Edits to a minibinder against a Flavobacteriia response regulator

The target, a DNA-binding response regulator from Flavobacteriia or one domain of it: MSSKIKIAIVDDELLFRKSIGFLLREEKNLAVVFDGGNGEDLLKYLGNKGNIRPDIVLLDVRMPVLNGVQTSKILSDKYPDIKIIALSVFDSEKFVEFMVQYGASAYLPKNSAPEKVIHTINQVHTHGVYFEPEILNIIMNMKRAEGSGRTKFSFLDLSDREVEVLHLICMQLSTKEIADQLCISERTVEGHRKKMLHKTKSKNVVGLILWGIKNQVISME

The starting binder, 92 residues long: HPDDDSRADPRAEIREFRREFEEIYEELMKRLSRRKHHSGATRTIARRVRRFLGIRDDDDDDDDDEIREEAREIAREILRFRQEQRFELARR

Backbone model:
């Protein structure tokens, strides 16, 4: 029995959903445990404790019943360990902002090649997030405008080690890569991450990255 | 050893692919009946899916890999034409 990455697909377009699902099932390290046309059906699936819980949701941003932004918010609140890859035909900065703010670990165009989707799944599973430079620039510009001037380095008591770990998380290194670079165990890296989540009142690693950018703890230059 | 040979039955997987592709074919035919000026790519894909569905399970070509590759190619072609679908919707 392999430790396959468990995938849920939520997209109201049947051709895309079935086609991408077929290609993902052909990957030896992936298992598609749910595919459905709307966020409400995903949430019902997750509410049944007998169902296999996904590690990652491929989530269409614009769905008719419960749209992707609303679904992402509920997932982020109730199931913070499930990572979200947002899929969109639109690249509006407003949708990027909402999806990332509500917990998306990656944002891809729906016309992305299947290899790109598979690559992003593996990157998100390994590193916790995966954003291409264009999306990172949108995120950084949004937070810089929001936190300018008034957000001096604030009180929060992050240790020097926690700041080092945060910097490497923002560089999108995996837990293993961080551990190797800092010569500590992966368990210790996770401990630092948990402490930072608590101190910053962040729900997940995406929230932690946004907190670091907003409070100018991390410079992405 | 028998544990090394416990992998899924390839013919059962192909039957599951056929069921998935039956759903895809039905959706393609619905789109063709509703639209009249974008049907070239959709019609071509529908023909490929119909041909795939016509492959018999008891064909003695040991071409399970060829059947899988054709299914993979059809899925990729469907995904590639999503961009054209977006442009058509924007024009309406």
């Amino acid at each position: 029995m392999s430790s396959k990455i468990k995938i849920a697909i939520v997209d109201d377009e049947l051709l895309f959903r079935k086609s991408i699902g077929f290609l993902l099932r052909e990957e030896k390290n992936l298992a598609v445990v749910f595919d459905g046309g709307n966020g409400e059906d995903l949430l019902k699936y997750l509410g049944n404790k007998g169902n296999i819980r996904p590690d990652i949701v491929l989530l269409d941003v614009r769905m008719p019943v419960l749209n992707g932004v609303q679904t992402s918010k509920i997932l982020s609140d109730k199931y913070p360990d499930i990572k979200i890859i947002a899929l969109s035909v639109f690249d509006s900065e407003k949708f990027v902002e909402f999806m990332v703010q509500y917990g998306a670990s990656a944002y891809l165009p729906k016309n992305s090649a299947p290899e790109k989707v598979i690559h992003t799944i593996n990157q998100v599973h390994t590193h916790g997030v995966y954003f291409e430079p264009e999306i990172l620039n949108i995120i950084m510009n949004m937070k810089r405008a929001e936190g300018s001037g008034r957000t001096k380095f604030s009180f929060l008591d992050l240790s020097d080690r926690e700041v080092e770990v945060l910097h490497l998380i923002c560089m999108q290194l995996s837990t293993k890569e961080i551990a190797d670079q800092l010569c500590i165990s992966e368990r210790t890296v996770e401990g630092h991450r948990k402490k930072m989540l608590h101190k910053t009142k962040s729900k997940n690693v995406v929230g932690l990255i946004l907190w670091g950018i907003k409070n100018q703890v991390i410079s992405m230059e | 050893h028998p544990d090394d040979d416990s992998r899924a039955d390839p013919r059962a997987e192909i039957r599951e692919f056929r069921r998935e592709f039956e759903e895809i074919y039905e959706e393609l035919m619905k789109r063709l009946s509703r639209r009249k000026h974008h049907s070239g790519a959709t019609r071509t894909i529908a023909r490929r899916v119909r041909r795939f569905l016509g492959i018999r399970d008891d064909d003695d070509d040991d071409d399970d890999d060829e059947i899988r590759e054709e299914a993979r190619e059809i899925a990729r072609e469907i995904l590639r034409f999503r961009q054209e679908q977006r442009f058509e919707l924007a024009r309406r």

The site centres on a target helix that exposes hydrophobic Leu15, Phe22 and Leu23 beside charged Lys18, Arg25 and Glu26. Nearby target loops carry Glu13, Val89, Phe90, Lys110 and Asn111. The binder lays its second and fourth helices against this surface. All structures and outcomes here are computed, and none is measured in a laboratory. Each design edits the current lead, initially the starting binder, and is compared with it.

The first design changes phenylalanine 21 to tyrosine, alanine 75 to leucine and arginine 76 to lysine. Phe21 touches target Phe22, Ala75 sits against target Ser19 and Leu23, and Arg76 meets target Leu23 and Glu115. Together the edits are predicted to destabilize the complex. No reliable pose emerges; crowding at position 75 is one possible cause.

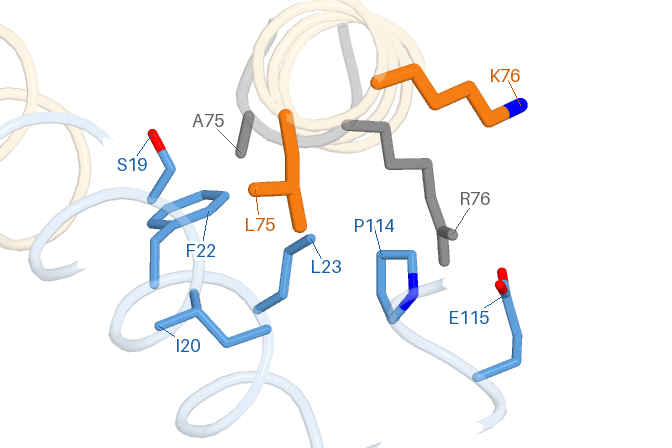
Alanine 75 to leucine and arginine 76 to lysine near target Ser19, Leu23 and Glu115, with old side chains gray, new ones orange and target residues blue. Throughout, dashed lines are the polar contacts of just the one model drawn; only those that persist from model to model count as bonds in the text.

Isoleucine 24 to alanine shortens a second-helix residue resting on target Leu15 and Lys18. The result is a poorer predicted binder. Its placement is uncertain, but lost hydrophobic packing is a likely reason.

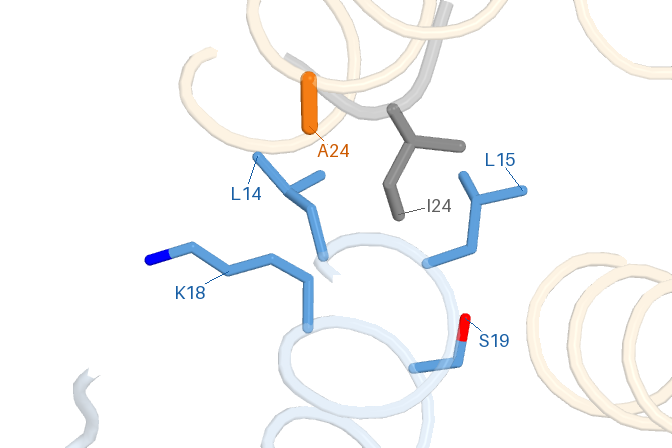
Isoleucine 24 to alanine, overlaid on the earlier pose, near target Leu15 and Lys18.

The next design combines arginine 68 to asparagine, leucine 79 to tyrosine and arginine 86 to glutamine. Arg68 pairs with target Glu26, Leu79 nestles among target Phe16, Ser19, Ile20 and Pro114, and Arg86 touches target Val89. It is inferior by the score and lacks a dependable pose. Tyrosine may overfill the hollow, though any of the edits could be responsible.

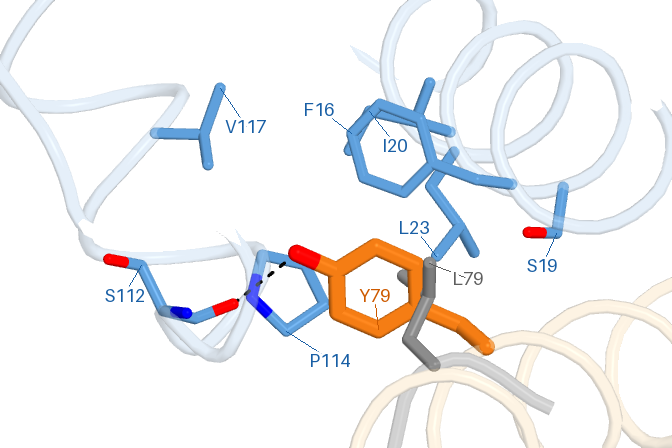
Leucine 79 to tyrosine among target Phe16, Ser19, Ile20 and Pro114.

Isoleucine 78 to tyrosine enlarges a fourth-helix contact with target Leu15 and Ser19. This edit is predicted to destabilize the complex. The new contacts are unresolved, but the ring may be too bulky here.

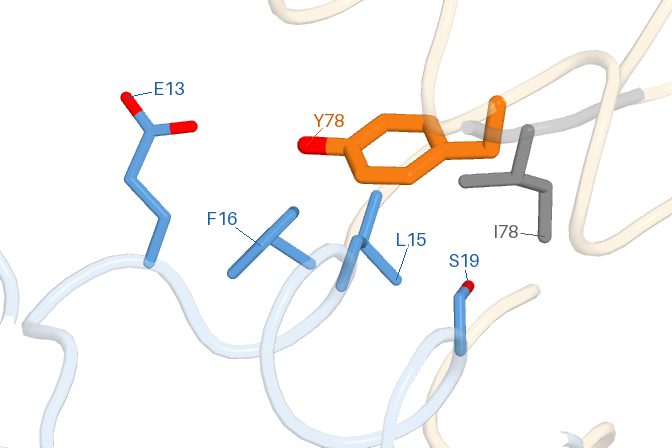
Isoleucine 78 to tyrosine beside target Leu15, Phe16 and Ser19.

Arginine 68 to leucine replaces a salt-bridge partner of target Glu26. By the score, the design is inferior. It cannot be placed with confidence, plausibly because leucine offers no charge to the glutamate.

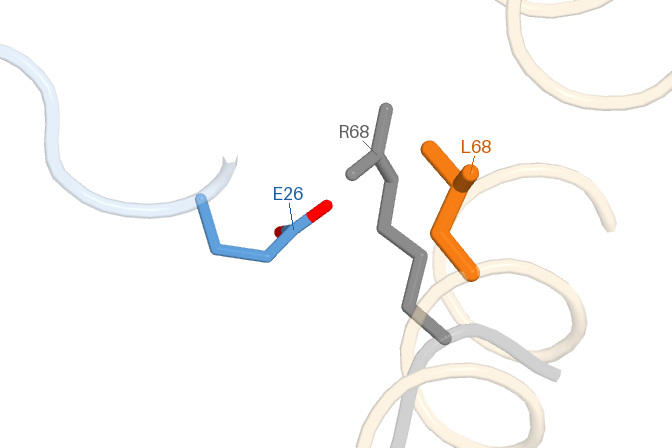
Arginine 68 to leucine near target Glu26.

Arginine 19 to glutamate, isoleucine 24 to valine and arginine 72 to valine come together. Arg19 has no steady partner, Ile24 touches target Leu15 and Lys18, and Arg72 lies on target Leu23 while pairing with Glu26. The combination gives a poorer predicted binder. Its pose is unsettled, so lost packing or charge pairing is only a conjecture.

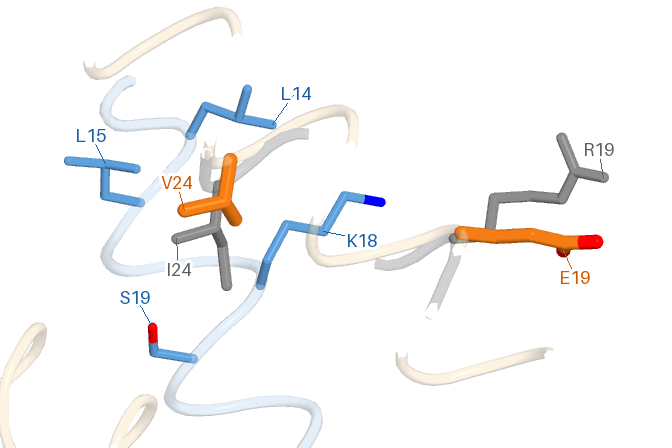
Isoleucine 24 to valine and arginine 19 to glutamate, with target Leu15 and Lys18.

Another design changes glutamate 23 to arginine, arginine 72 to serine and arginine 76 to lysine. The originals form salt bridges with target Lys18, Glu26 and Glu115, respectively. The set is predicted to destabilize the complex and yields no trustworthy pose. Disrupted charge pairing could explain this, without singling out an edit.

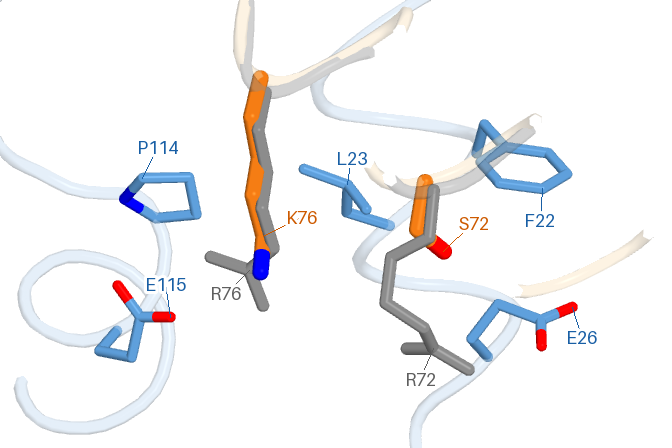
Arginine 72 to serine and arginine 76 to lysine, overlaid on the earlier pose, near target Leu23, Glu26 and Glu115.

Arginine 72 to tyrosine, made alone, alters the contact with target Leu23 and Glu26. This design is inferior by the score. Its geometry is uncertain, but a neutral ring probably cannot stand in for the salt bridge.

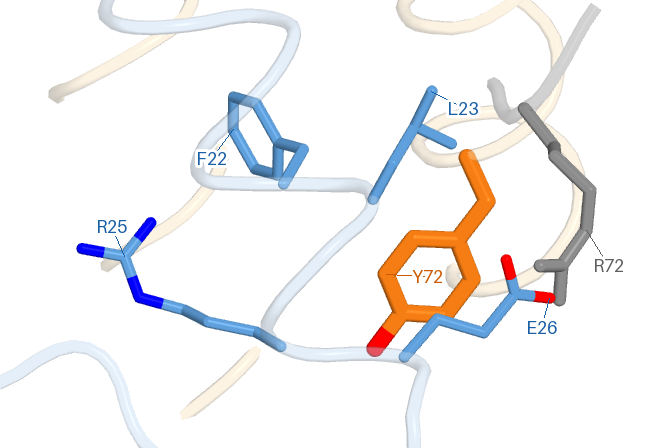
Arginine 72 to tyrosine near target Phe22, Leu23 and Glu26.

Glutamate 27 to phenylalanine changes a second-helix residue lying against target Leu14 and Leu15. A poorer predicted binder results, with no clear pose. The contacts do not explain this, since leucines would seem to suit an aromatic neighbour.

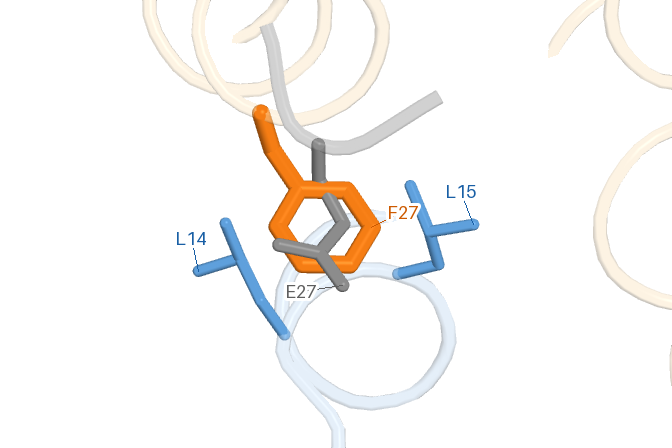
Glutamate 27 to phenylalanine beside target Leu14 and Leu15.

Glutamate 20 to aspartate shortens a second-helix acid paired with target Lys18. The edit is predicted to stabilize the complex, and this design becomes the current lead. Asp20 pairs with target Arg25 instead, suggesting that the shorter side chain positions its charge more favorably in this basic patch.

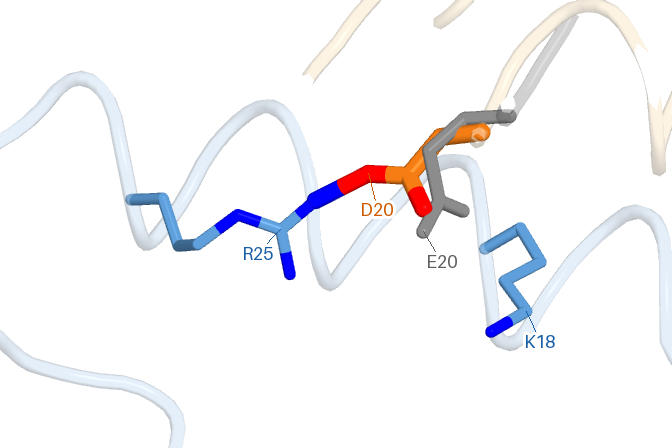
Glutamate 20 to aspartate with target Lys18 and Arg25.

Alanine 71 to methionine lengthens a fourth-helix residue touching target Phe22. The design is superior by the score, so Met71 joins Asp20 in the current lead. Met71 keeps that contact, and binder Phe17 now also reaches target Arg25. The flexible, nonpolar methionine probably covers more of the target's ring.

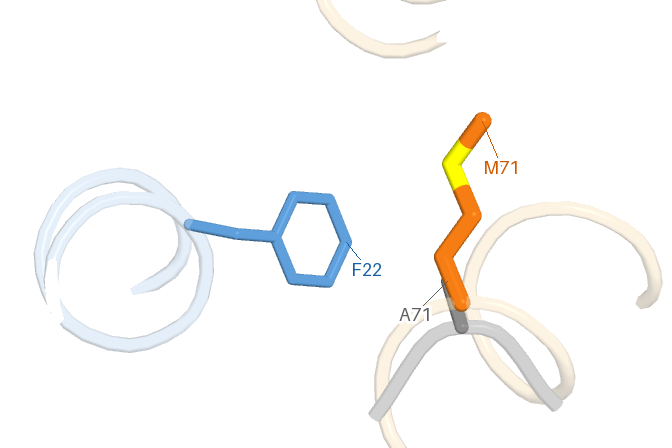
Alanine 71 to methionine beside target Phe22.

Arginine 86 to glutamate reverses a charge next to target Val89. Predicted binding is essentially unchanged, and the edit is not kept. Glu86 still touches Val89 but lies near the like charge of target Glu13; the retained packing may matter more than charge in this setting.

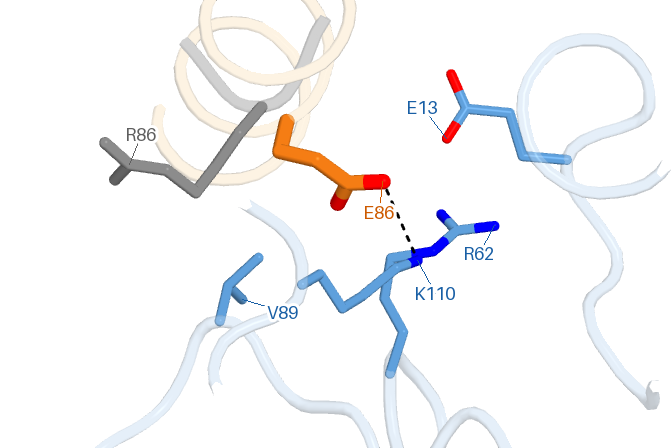
Arginine 86 to glutamate near target Glu13, Val89 and Lys110.

Arginine 68 to lysine preserves the positive charge paired with target Glu26. It makes a poorer predicted binder. Lys68 only grazes target Phe22 and Glu26, and binder Arg72 loses its contact with Phe22. As with the other replacements here, arginine's reach and forked, charged tip seem to be missed.

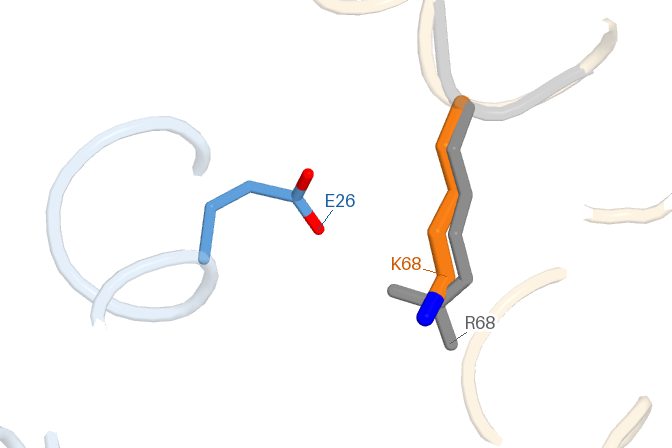
Arginine 68 to lysine near target Glu26.

Phenylalanine 17 to tyrosine is combined with isoleucine 24 to alanine and arginine 86 to glutamate. Phe17 touches target Phe22 and Arg25, Ile24 target Leu15 and Lys18, and Arg86 target Val89. The design is far inferior by the score. The binder shifts: Tyr17 keeps its partners, Ala24 holds only Leu15, and Glu86 merely brushes target Val89 and Lys110. Binder Arg82 gains a salt bridge to target Asp11, but binder Asp20, Phe21 and Glu23 lose target Arg25, Phe22 and Lys18, respectively. Ala24, unfavorable alone, probably contributes.

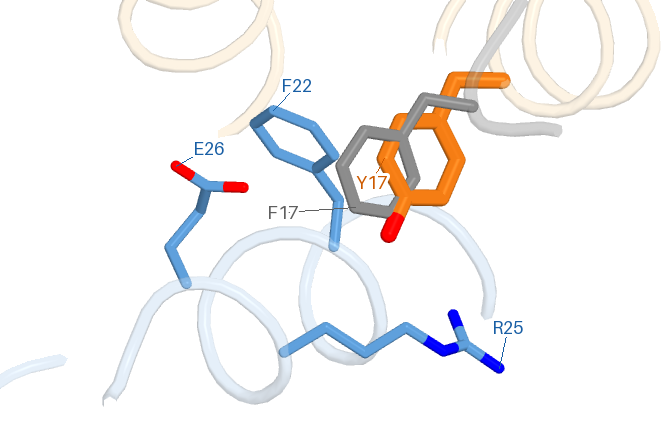
Phenylalanine 17 to tyrosine near target Phe22, Arg25 and Glu26.

Arginine 7 to alanine trims a first-helix residue with no lasting target contact. The design is comparable by the score, and the current lead stands. Ala7 also has no steady partner, which likely explains the indifference.

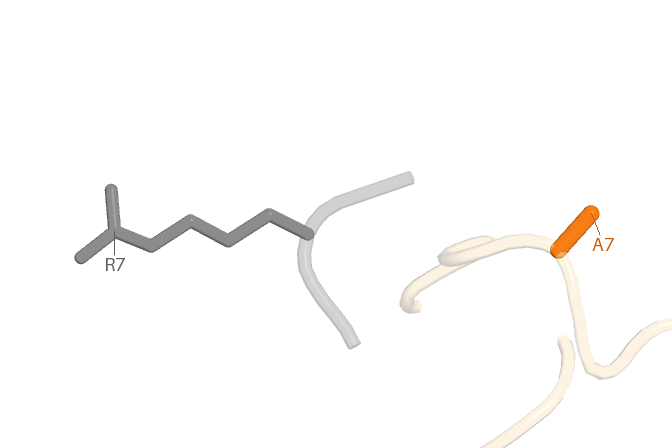
Arginine 7 to alanine, with the old binder overlaid on the new pose and no target residue close enough to draw.

Arginine 82 to valine, glutamine 83 to alanine and arginine 86 to glutamate alter the fourth helix where it faces the loops. Arg82 touches target Phe16 and Lys110, hydrogen bonding to the latter's backbone, Gln83 skims target Asn111, and Arg86 rests on target Val89. The result is a far better predicted binder, and all three edits enter the current lead. Val82 lies against target Glu13 and Leu15, Ala83 meets target Asn111, and Glu86 forms a salt bridge with target Lys110 despite nearby target Asp11 and Glu13. Binder Ala90 gains target Val89 and Phe90, while binder Leu79 loses target Pro114. Smaller side chains may let the helix settle closer. Glu86 alone makes little difference, so the gain is credited to the combination.

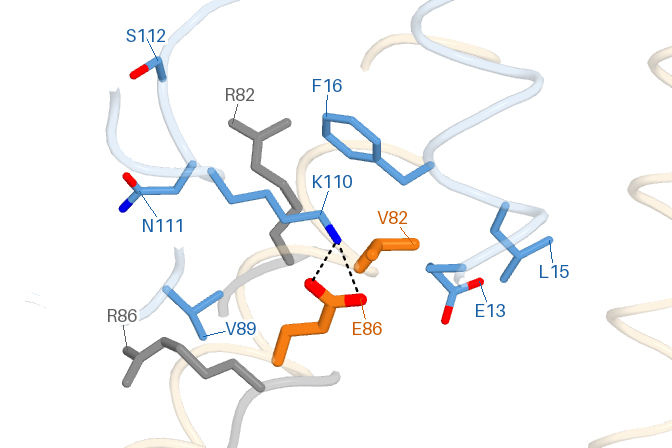
Arginine 82 to valine and arginine 86 to glutamate near target Glu13, Leu15, Val89 and Lys110.

Glutamate 84 to arginine reverses a fourth-helix charge with no steady target partner. Predicted binding stays about level, and the edit is left out. Arg84 likewise makes no lasting contact, so its charge probably matters little.

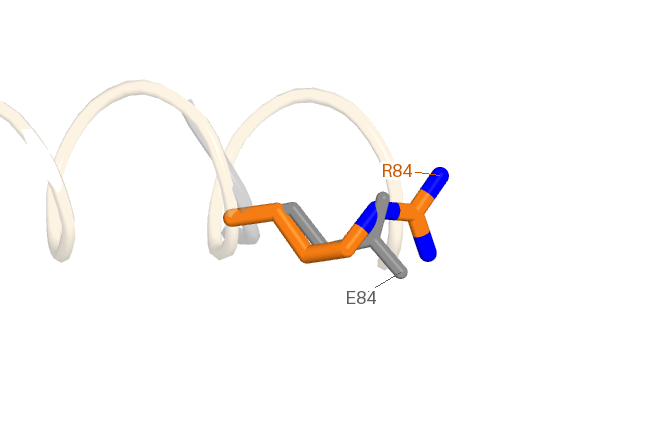
Glutamate 84 to arginine, with no target residue close enough to draw.

The best design overall carries Asp20, Met71, Val82, Ala83 and Glu86. It is a far better predicted binder than the start, with a confidently modelled interface.

Its sequence: HPDDDSRADPRAEIREFRRDFEEIYEELMKRLSRRKHHSGATRTIARRVRRFLGIRDDDDDDDDDEIREEMREIAREILRFVAEQEFELARR

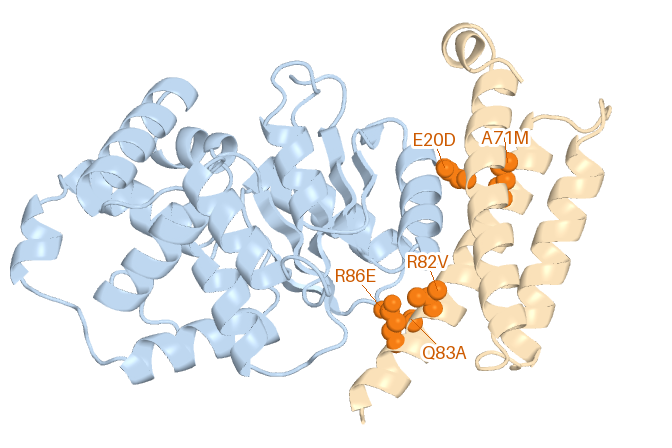
The whole final complex, with the target pale blue, the binder pale orange and side chains that differ from the start as orange spheres.

The predictions favor a hydrophobic core bordered by matched charges. Binder Ile24, Leu28, Ile78, Phe81 and Val82 surround target Leu15, while binder Phe17, Phe21 and a long, nonpolar Met71 cover target Phe22. Binder Ala75 and Leu79 fit around target Ser19. At the rim, the favored pattern has acidic Asp20 and Glu23 facing the target's Lys18 and Arg25 patch, and arginines at 31 for target Glu13, at 68 and 72 for target Glu26, and at 76 for target Glu115. Toward the target loops, compact residues at 82 and 83 with glutamate at 86 are favored as a set. The predictions argue against shrinking binder Ile24, placing aromatic rings at 27, 72 or 78, and replacing Arg68, even with lysine.